# Nanobody variants against a helix-turn-helix transcriptional regulator

The target is a helix-turn-helix transcriptional regulator, with the sequence: MDPTSTHFHVPIPQDQRDACLGPDGSVAHVSRVIRMIQGRWKLPILFRLYADPALRTLRMKRDLPGISQKMLTQHLRELAHDGLIERIDFAEKPLRVEYRLTEMGQALLPVLIAARSFSTRYSEQDRADDPSRRSLSRSLQSK

The starting nanobody, numbered sequentially along its chain, is: QVQLQESGGGLVQAGGSLRLSCAASGNISLIFLMGWYRQAPGKEREFVAAIYIDGFTDYADSVKGRFTISRDNAKNTVYLQMNSLKPEDTAVYYCASNGRRYWGQGTQVTVSS

Modelled complex:
Amino acid sequence: MDPTSTHFHVPIPQDQRDACLGPDGSVAHVSRVIRMIQGRWKLPILFRLYADPALRTLRMKRDLPGISQKMLTQHLRELAHDGLIERIDFAEKPLRVEYRLTEMGQALLPVLIAARSFSTRYSEQDRADDPSRRSLSRSLQSK
Amino acid sequence: QVQLQESGGGLVQAGGSLRLSCAASGNISLIFLMGWYRQAPGKEREFVAAIYIDGFTDYADSVKGRFTISRDNAKNTVYLQMNSLKPEDTAVYYCASNGRRYWGQGTQVTVSS
């Protein structure tokens, strides 16, 4: 009797299930990355730092319309806690604090570019079915 | 492991144009973003423009509509076309990659009035 007799219904071996679904498996690792970048302001902050690193908090608030000081401080703390950015206090008067990407934060950039490329590719398809948006969106989304 | 070399700076009259180049060498697979930054005497270094490997660009408000960043992937070179130059554009222009992780030596741009 062969409990693994067909590929169409092959049971996944226990060790492969543990490798995929366990605490160090693919699901856990990808889920961790998604959690690190969740929230309205995490990605805007990261992309601002990719373009213009070592930003002071005041300058960052100015460049992110609609963010409150409380939301900015909270999101910066969370990004720093997750190891994507670091806070640098220059110990000056008036206070000078900058945020910079860590090595981990820099290493995330290709992942985010891939996500943007995915969205751009398939959003062009969706927008082609909406005539009111197509002419403007095509102009703004071209290479 | 990545080296950046700027060129194309010089002296130009207000209203003129210059094109800066930044050639990248070394481990090119590490480069996902290249940008231009500038520093005028007595001022902090400031962002000018950036281009991502997927073609997205970003510009400082002070240069939008006058400057254009572009990339030649075959040559691993990024260009900054600077038009309608003003005296306040006078600075040392630096090329950098991946959020200022790698820097060039800088090239002087002087715009005379």
């Amino acid at each position: 009797m062969d409990p693994t007799s067909t590929h169409f219904h092959v049971p996944i071996p226990q060790d492969q299930r543990d490798a995929c679904l366990g605490p160090d498996g693919s699901v856990a690792h990808v889920s961790r990355v998604i959690r690190m970048i969740q929230g309205r302001w995490k990605l805007p902050i990261l992309f601002r730092l990719y373009a213009d690193p070592a930003l002071r908090t005041l300058r960052m608030k100015r460049d992110l319309p609609g963010i409150s000081q409380k939301m900015l401080t909270q999101h910066l703390r969370e990004l720093a806690h997750d190891g994507l950015i670091e806070r640098i206090d220059f110990a000056e008067k008036p206070l000078r604090v900058e945020y910079r990407l860590t090595e981990m934060g820099q290493a995330l950039l290709p992942v985010l570019i891939a996500a943007r490329s995915f969205s751009t590719r398939y959003s062009e398809q969706d927008r082609a079915d909406d005539p009111s948006r197509r002419s403007l969106s095509r102009s703004l989304q071209s290479k | 492991q990545v080296q950046l070399q700027e060129s194309g700076g010089g002296l130009v009259q207000a209203g003129g144009s210059l094109r800066l180049s930044c050639a990248a060498s070394g481990n090119i697979s590490l480069i996902f973003l290249m940008g231009w930054y500038r520093q005028a005497p007595g001022k902090e270094r400031e962002f000018v423009a950036a281009i991502y490997i997927d073609g997205f660009t970003d510009y400082a408000d002070s240069v939008k509509g006058r400057f254009t960043i572009s990339r030649d992937n075959a040559k691993n070179t990024v260009y900054l076309q600077m038009n309608s130059l003003k005296p306040e554009d006078t600075a040392v222009y630096y090329c950098a990659s991946n959020g200022r992780r790698y820097w060039g030596q800088g090239t002087q741009v002087t715009v005379s009035s």

Nothing here has been tested at the bench, and all structures and effects on binding are computed predictions.

## 1. p.Leu33Gly, p.Ile53Thr and p.Asn98Gln

This variant changes one residue in each binder CDR. Leu33 (CDR1) rests against target Tyr50, Ile53 (CDR2) rests against target Ile113, and the backbone of Asn98 (CDR3) hydrogen-bonds to target Gln106. If these mutations are made, the binder is predicted to bind the target far worse. No reliable complex emerges. Lost hydrophobic surface at 33 and 53 may contribute, but the three effects cannot be separated.

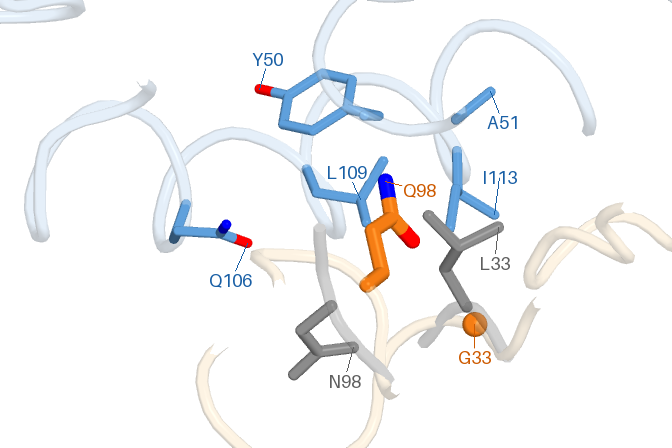
Binder p.Asn98Gln and p.Leu33Gly are overlaid on the earlier pose near target Tyr50 and Gln106, with old side chains gray, new ones orange and target residues blue. Each close-up shows one of several predicted models, with close polar atoms joined by dashes; the discussion ignores those that don't recur across predictions.

## 2. p.Asp54Asn, p.Phe56Pro and p.Gly99Phe

In binder CDR2, Asp54 touches target Ile113 and forms a salt bridge with target Arg116, against which binder Phe56 also lies. Gly99 (CDR3) only grazes target Tyr50, Pro53 and Gln106. According to the structural model, these mutations greatly decrease binding, and the binder's position becomes uncertain. Removing both the charge and the ring beside target Arg116 could be responsible, as could crowding at binder position 99.

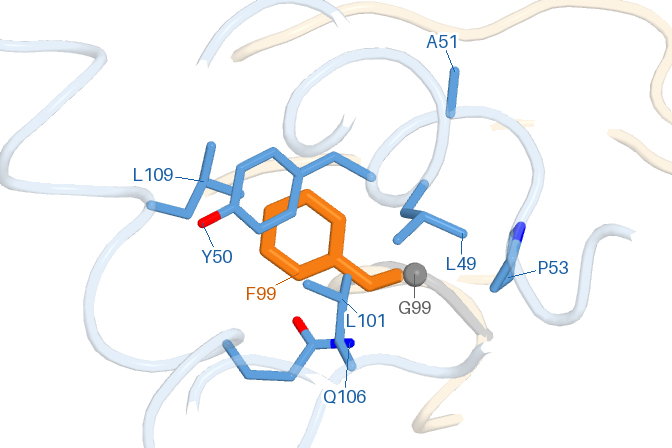
Binder p.Gly99Phe is overlaid on the earlier pose near target Tyr50, Pro53 and Gln106.

## 3. p.Phe56Glu

An acidic side chain replaces the CDR2 ring that lies against target Arg116. If this mutation is made, predicted binding is likely to be much poorer. No dependable pose is found. Although glutamate can pair with arginine, the flat ring probably offers something more useful here, such as a cation–π interaction.

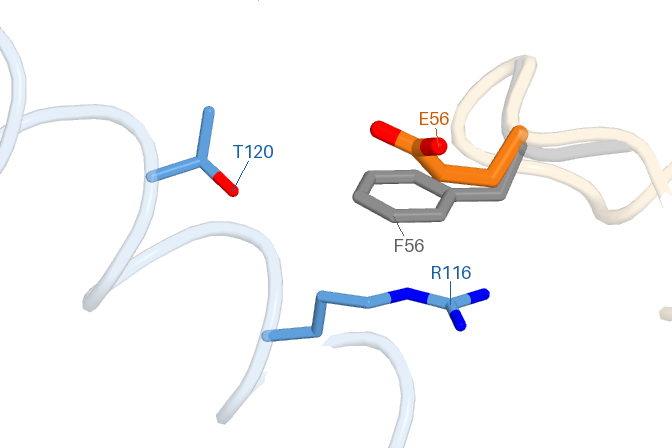
Binder p.Phe56Glu is overlaid on the earlier pose beside target Arg116 and Thr120.

## 4. p.Tyr52Phe

Binder Tyr52 (CDR2) contacts target Phe47, Leu109 and Ile113, and the mutation removes only its hydroxyl. In the p.Tyr52Phe variant, the binder's predicted hold on the target is much weaker. The model cannot place the binder with confidence. The hydroxyl therefore appears important, although the ring's hydrophobic contacts do not explain why.

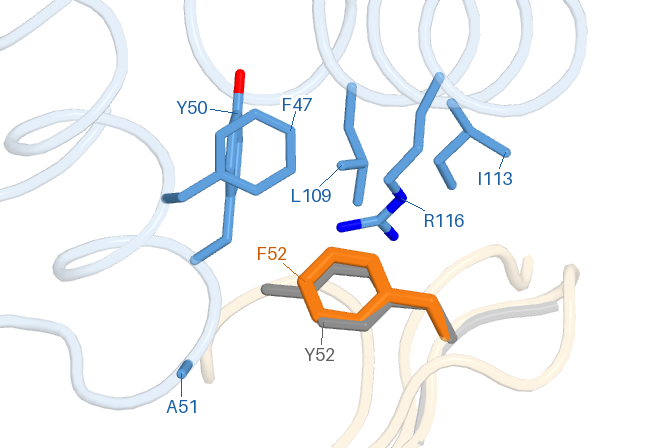
Binder p.Tyr52Phe is overlaid on the earlier pose among target Phe47, Leu109 and Ile113.

## 5. p.Phe32Leu

Binder Phe32 (CDR1) sits against Leu109 and Pro110 on a target helix. If it becomes leucine, the binder is predicted to bind the target better.

Leu32 keeps both contacts. Elsewhere, binder framework Tyr37 loses its packing against target Ala51 and Pro53, and the backbone of binder Asn98 loses its hydrogen bond to target Gln106. The contacts thus do not explain the gain, though a smaller, more flexible side chain may fit the helix surface more easily. This variant becomes the best design so far.

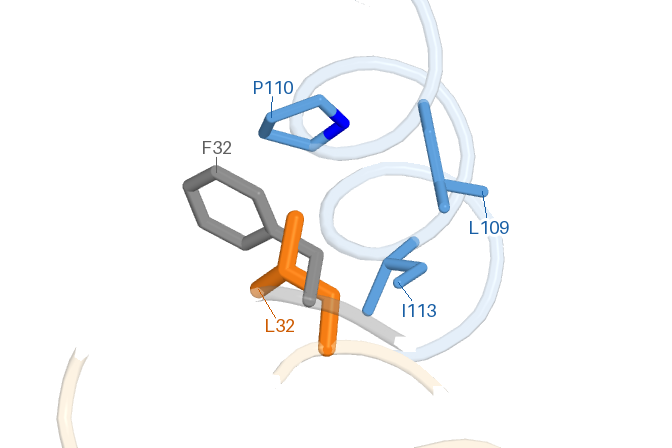
Binder p.Phe32Leu is shown with target Leu109, Pro110 and Ile113.

## 6. p.Phe56Asp

In the design carrying Leu32, a short acidic side chain replaces binder Phe56, the ring next to target Arg116. According to the structural model, this sharply decreases binding, leaving no credible pose. As with glutamate, an opposite charge seems unable to stand in for the broad aromatic face.

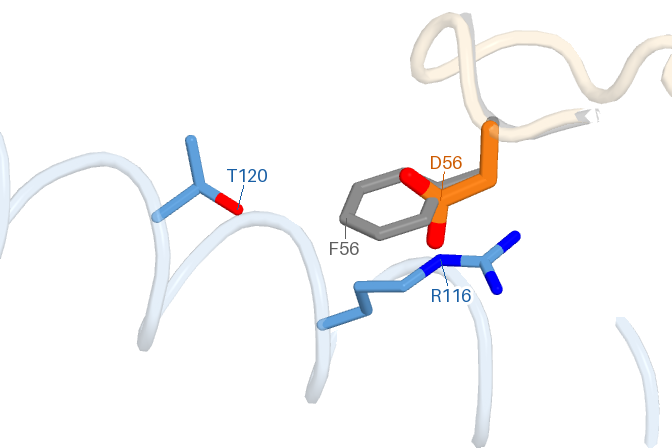
Binder p.Phe56Asp is overlaid on the earlier pose beside target Arg116 and Thr120.

## 7. p.Ala50Trp, p.Tyr52Trp and p.Gly99Trp

Binder Ala50 (CDR2) just reaches target Ala51, and Gly99 (CDR3) brushes target Tyr50 and Pro53. Binder Tyr52 contacts target Phe47 and Leu109 and, in this model, hydrogen-bonds to the Phe47 backbone. If all three become tryptophan, predicted binding is likely to be far poorer. The complex is no longer well defined. Crowding and loss of the hydrogen bond are both plausible causes, and that bond may also explain the earlier sensitivity to removing the hydroxyl.

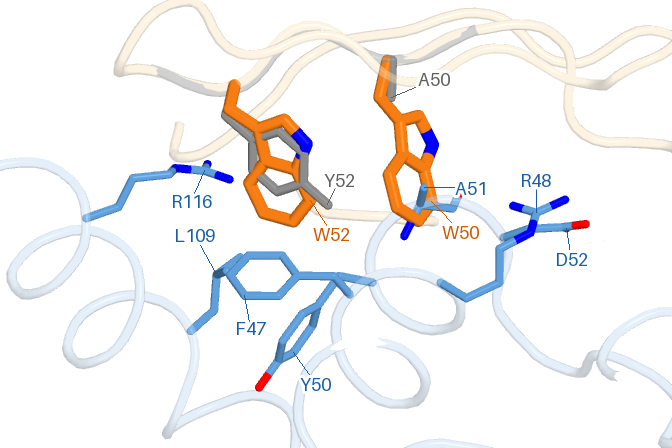
Binder p.Tyr52Trp and p.Ala50Trp are overlaid on the earlier pose near target Phe47, Ala51 and Leu109.

## 8. p.Asp58Tyr

Binder Asp58 (CDR2) makes only marginal contact with target Arg48 and Ala51. In the p.Asp58Tyr variant, the binder's computed hold on the target is weaker.

Tyr58 settles against target Arg48 and Asp63, and the binder shifts. Binder Asp61 gains a salt bridge with target Arg62, and binder Leu32 trades target Leu109 and Pro110 for target Phe47. Binder Tyr52 also loses target Leu109. The new contacts apparently fail to make up for leaving that hydrophobic patch, so Asp58 stays.

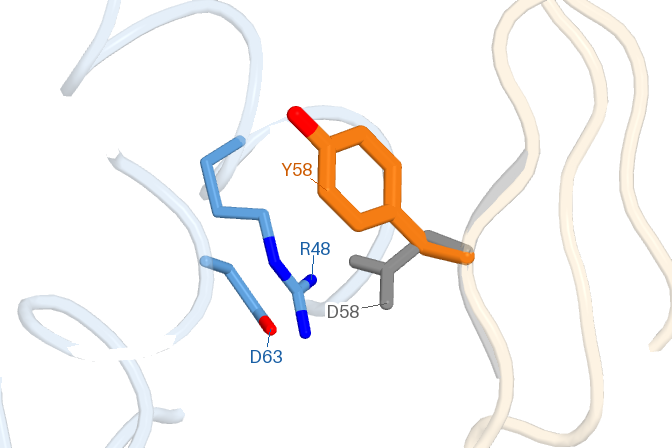
Binder p.Asp58Tyr is shown with target Arg48 and Asp63, with the old binder overlaid on the new pose.

## 9. p.Phe56Ile

A branched aliphatic side chain replaces the binder's CDR2 ring alongside target Arg116. If this mutation is made, the binder is expected to bind the target much worse. Its placement is unreliable. Hydrophobicity alone seems insufficient, and together with the two acidic variants this points to a need for a flat aromatic surface.

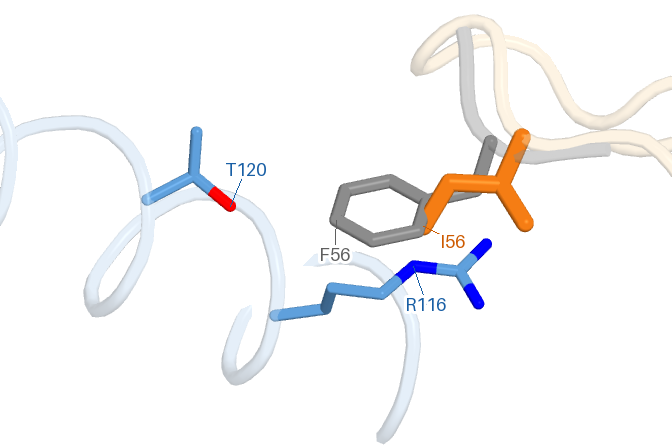
Binder p.Phe56Ile is shown with target Arg116 and Thr120.

## 10. p.Arg100Phe

Binder Arg100 (CDR3) leans on Pro53 in a target loop. According to the structural model, replacing it with phenylalanine increases binding.

Phe100 keeps the contact with target Pro53 and adds the neighboring Ala54. Both are nonpolar, so a ring probably covers them better than a flexible, charged side chain does. The best design so far now carries Leu32 and Phe100.

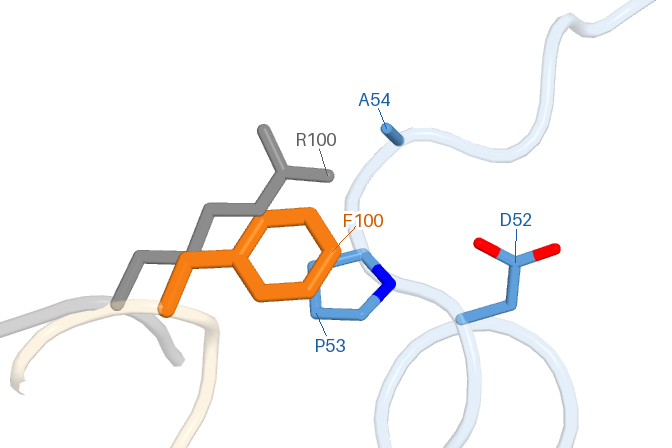
Binder p.Arg100Phe is shown with target Asp52, Pro53 and Ala54.

## 11. p.Tyr52Phe

The hydroxyl of binder Tyr52 is removed again, now with Leu32 and Phe100 present and the ring touching target Phe47 and Leu109. If this mutation is made, binding is predicted to be far poorer. Again no trustworthy pose results. The same response in two backgrounds supports a role for the hydroxyl, perhaps in bonding to the target backbone, although that bond is not seen in every model.

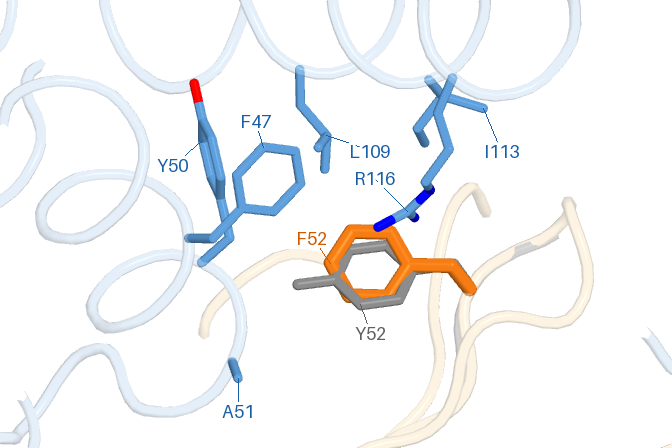
Binder p.Tyr52Phe is overlaid on the earlier pose near target Phe47 and Leu109.

## 12. p.Tyr52Trp

Tryptophan alone now replaces binder Tyr52 against target Phe47 and Leu109. In this variant, the binder's modelled hold on the target is far weaker, with no convincing bound arrangement. The indole is larger and carries its hydrogen-bond donor in a different place, so it probably cannot reproduce the fit of tyrosine.

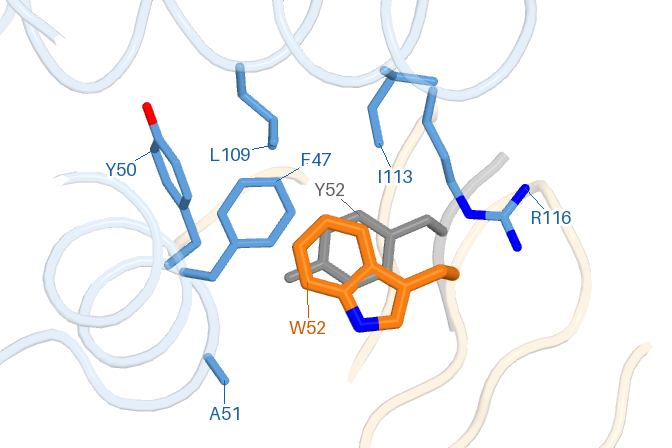
Binder p.Tyr52Trp is shown among target Phe47, Tyr50 and Leu109.

## 13. p.Ile28Thr, p.Leu32His and p.Leu33Ala

All three mutations lie in binder CDR1. Ile28 has no persistent target contact, Leu32 covers target Leu109 and Pro110, and Leu33 now only skims target Tyr50 and Ala51. If these mutations are made, the binder is predicted to bind much worse. The model settles on no clear pose. A polar histidine may suit the nonpolar patch poorly, but this variant does not isolate its effect.

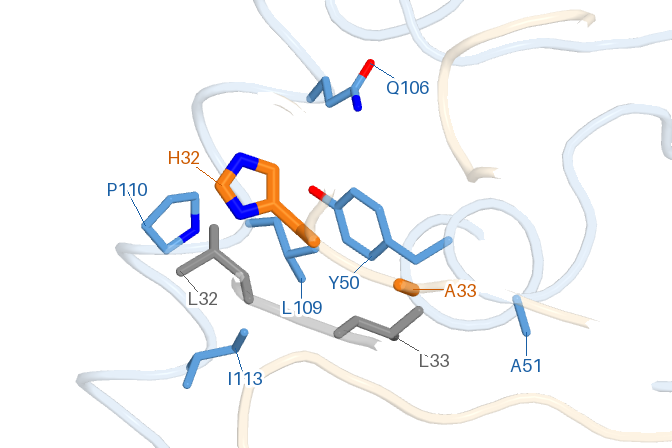
Binder p.Leu32His and p.Leu33Ala are shown with target Tyr50, Ala51, Leu109 and Pro110.

## 14. p.Leu32Arg, p.Leu33Ile and p.Tyr52Arg

Binder Leu32 and Tyr52 both touch target Leu109, and respectively target Pro110 and Phe47. Binder Leu33 lightly contacts target Tyr50 and Ala51. According to the structural model, these mutations greatly decrease binding, and the binding mode is unresolved. Two positive charges on a hydrophobic surface near target Arg116 are probably unfavorable, although no single mutation can be blamed.

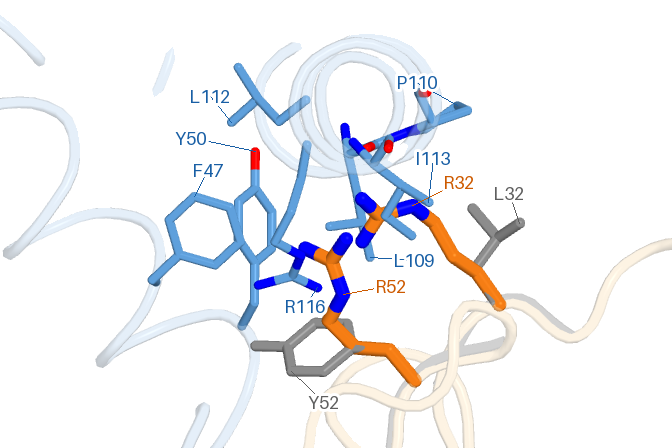
Binder p.Tyr52Arg and p.Leu32Arg are overlaid on the earlier pose near target Phe47, Leu109, Pro110 and Arg116.

## 15. p.Ile28Thr, p.Leu30Ser and p.Met34Val

Binder Ile28, Leu30 and Met34 lie in CDR1, and none makes lasting contact with the target. If these mutations are made, predicted binding is likely to be better.

The new residues also stay clear of the target, so contacts do not explain the improvement. The set may favor a loop shape that presents Leu32 well, but the individual contributions are unknown. All three mutations join the best design so far.

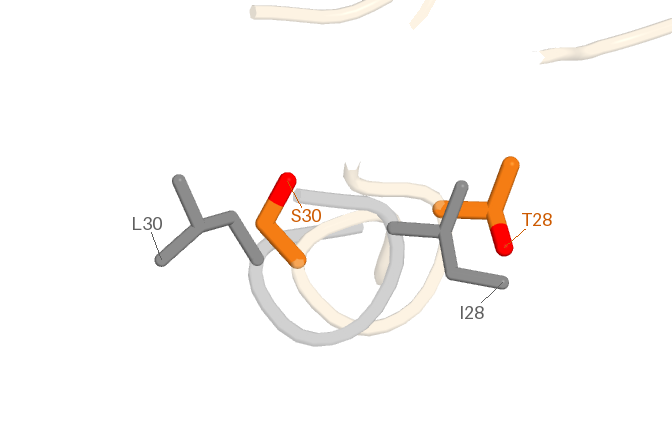
Binder p.Ile28Thr and p.Leu30Ser are shown, with no target residue close enough to be drawn.

## 16. p.Leu32Val

This mutation shortens the binder's CDR1 side chain that spans target Leu109 and Pro110. In the p.Leu32Val variant, the binder's predicted hold on the target is weaker. Val32 still touches target Leu109 but loses Pro110. Leucine seems to offer a suitable size, with more reach than valine and less bulk than phenylalanine, and it is retained.

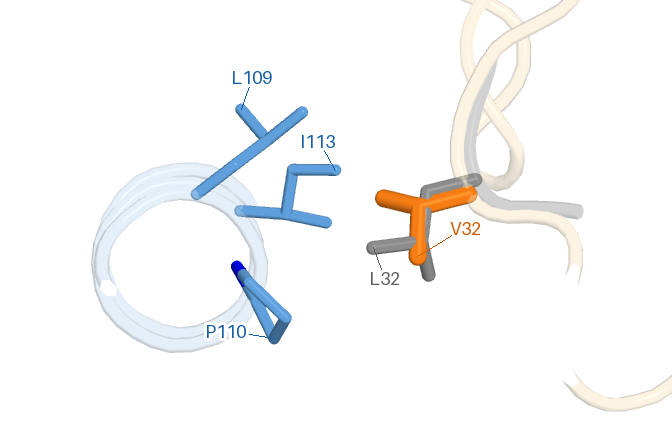
Binder p.Leu32Val is shown with target Leu109, Pro110 and Ile113.

## 17. p.Tyr52Gln

Glutamine replaces the binder's CDR2 tyrosine against target Phe47 and Leu109. If this mutation is made, the binder is expected to bind the target far worse. No stable placement is predicted. Glutamine can form hydrogen bonds but lacks a ring, so the variants at this position together suggest that both ring and hydroxyl are needed.

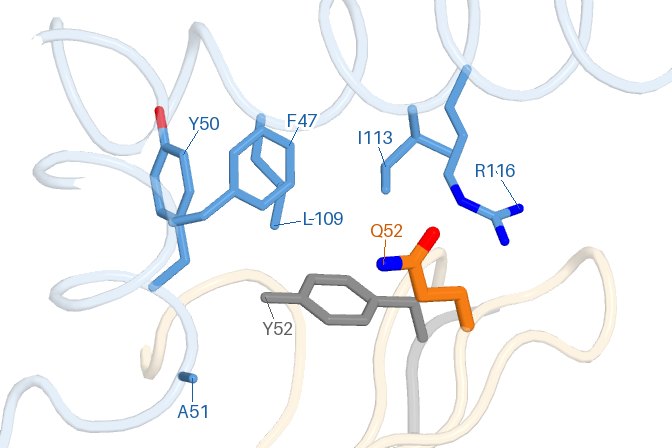
Binder p.Tyr52Gln is shown among target Phe47, Tyr50 and Leu109.

## The best design and what the target favors

The best design overall is variant 15, which carries p.Ile28Thr, p.Leu30Ser, p.Phe32Leu, p.Met34Val and p.Arg100Phe. It is predicted to bind far better than the starting nanobody, with a confidently modelled interface.

Its sequence is: QVQLQESGGGLVQAGGSLRLSCAASGNTSSILLVGWYRQAPGKEREFVAAIYIDGFTDYADSVKGRFTISRDNAKNTVYLQMNSLKPEDTAVYYCASNGFRYWGQGTQVTVSS

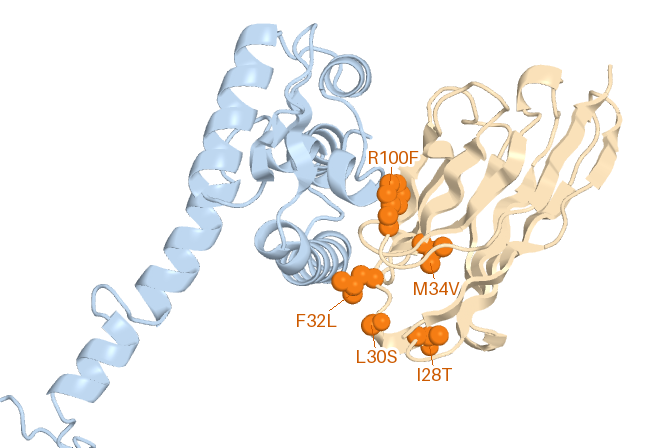
The final complex is shown with the target pale blue, the binder pale orange and side chains that differ from the start as orange spheres.

The predictions favor close coverage of the target's helical patch at Phe47, Leu109, Pro110 and Ile113. This calls for a medium-sized aliphatic residue at binder position 32, best met here by leucine, and for tyrosine at 52, with binder Ile53 covering target Ile113. Target Arg116 is best served by an aromatic ring at binder position 56, alongside the salt bridge from binder Asp54. On the target loop, Pro53 and Ala54 favor phenylalanine over arginine at binder position 100.

Binder Asp58 forms a salt bridge with target Arg48 in the final model. The binder framework also contributes, though it was never varied: Tyr37 hydrogen-bonds to the backbone of target Ala51, Glu44 pairs with target Arg56, and the binder's own Phe47 lies against target Ala51 and Asp52. Away from the interface, binder Thr28, Ser30 and Val34 are favored as a set.

The predictions argue against replacing binder Tyr52, even conservatively, and against acidic or aliphatic residues at 56, shortening Leu32, or a bulky ring at 58 that draws the binder off the hydrophobic patch. Polar or charged residues at 32 and large ones at 50 or 99 also look unpromising, though these were tried only alongside other mutations.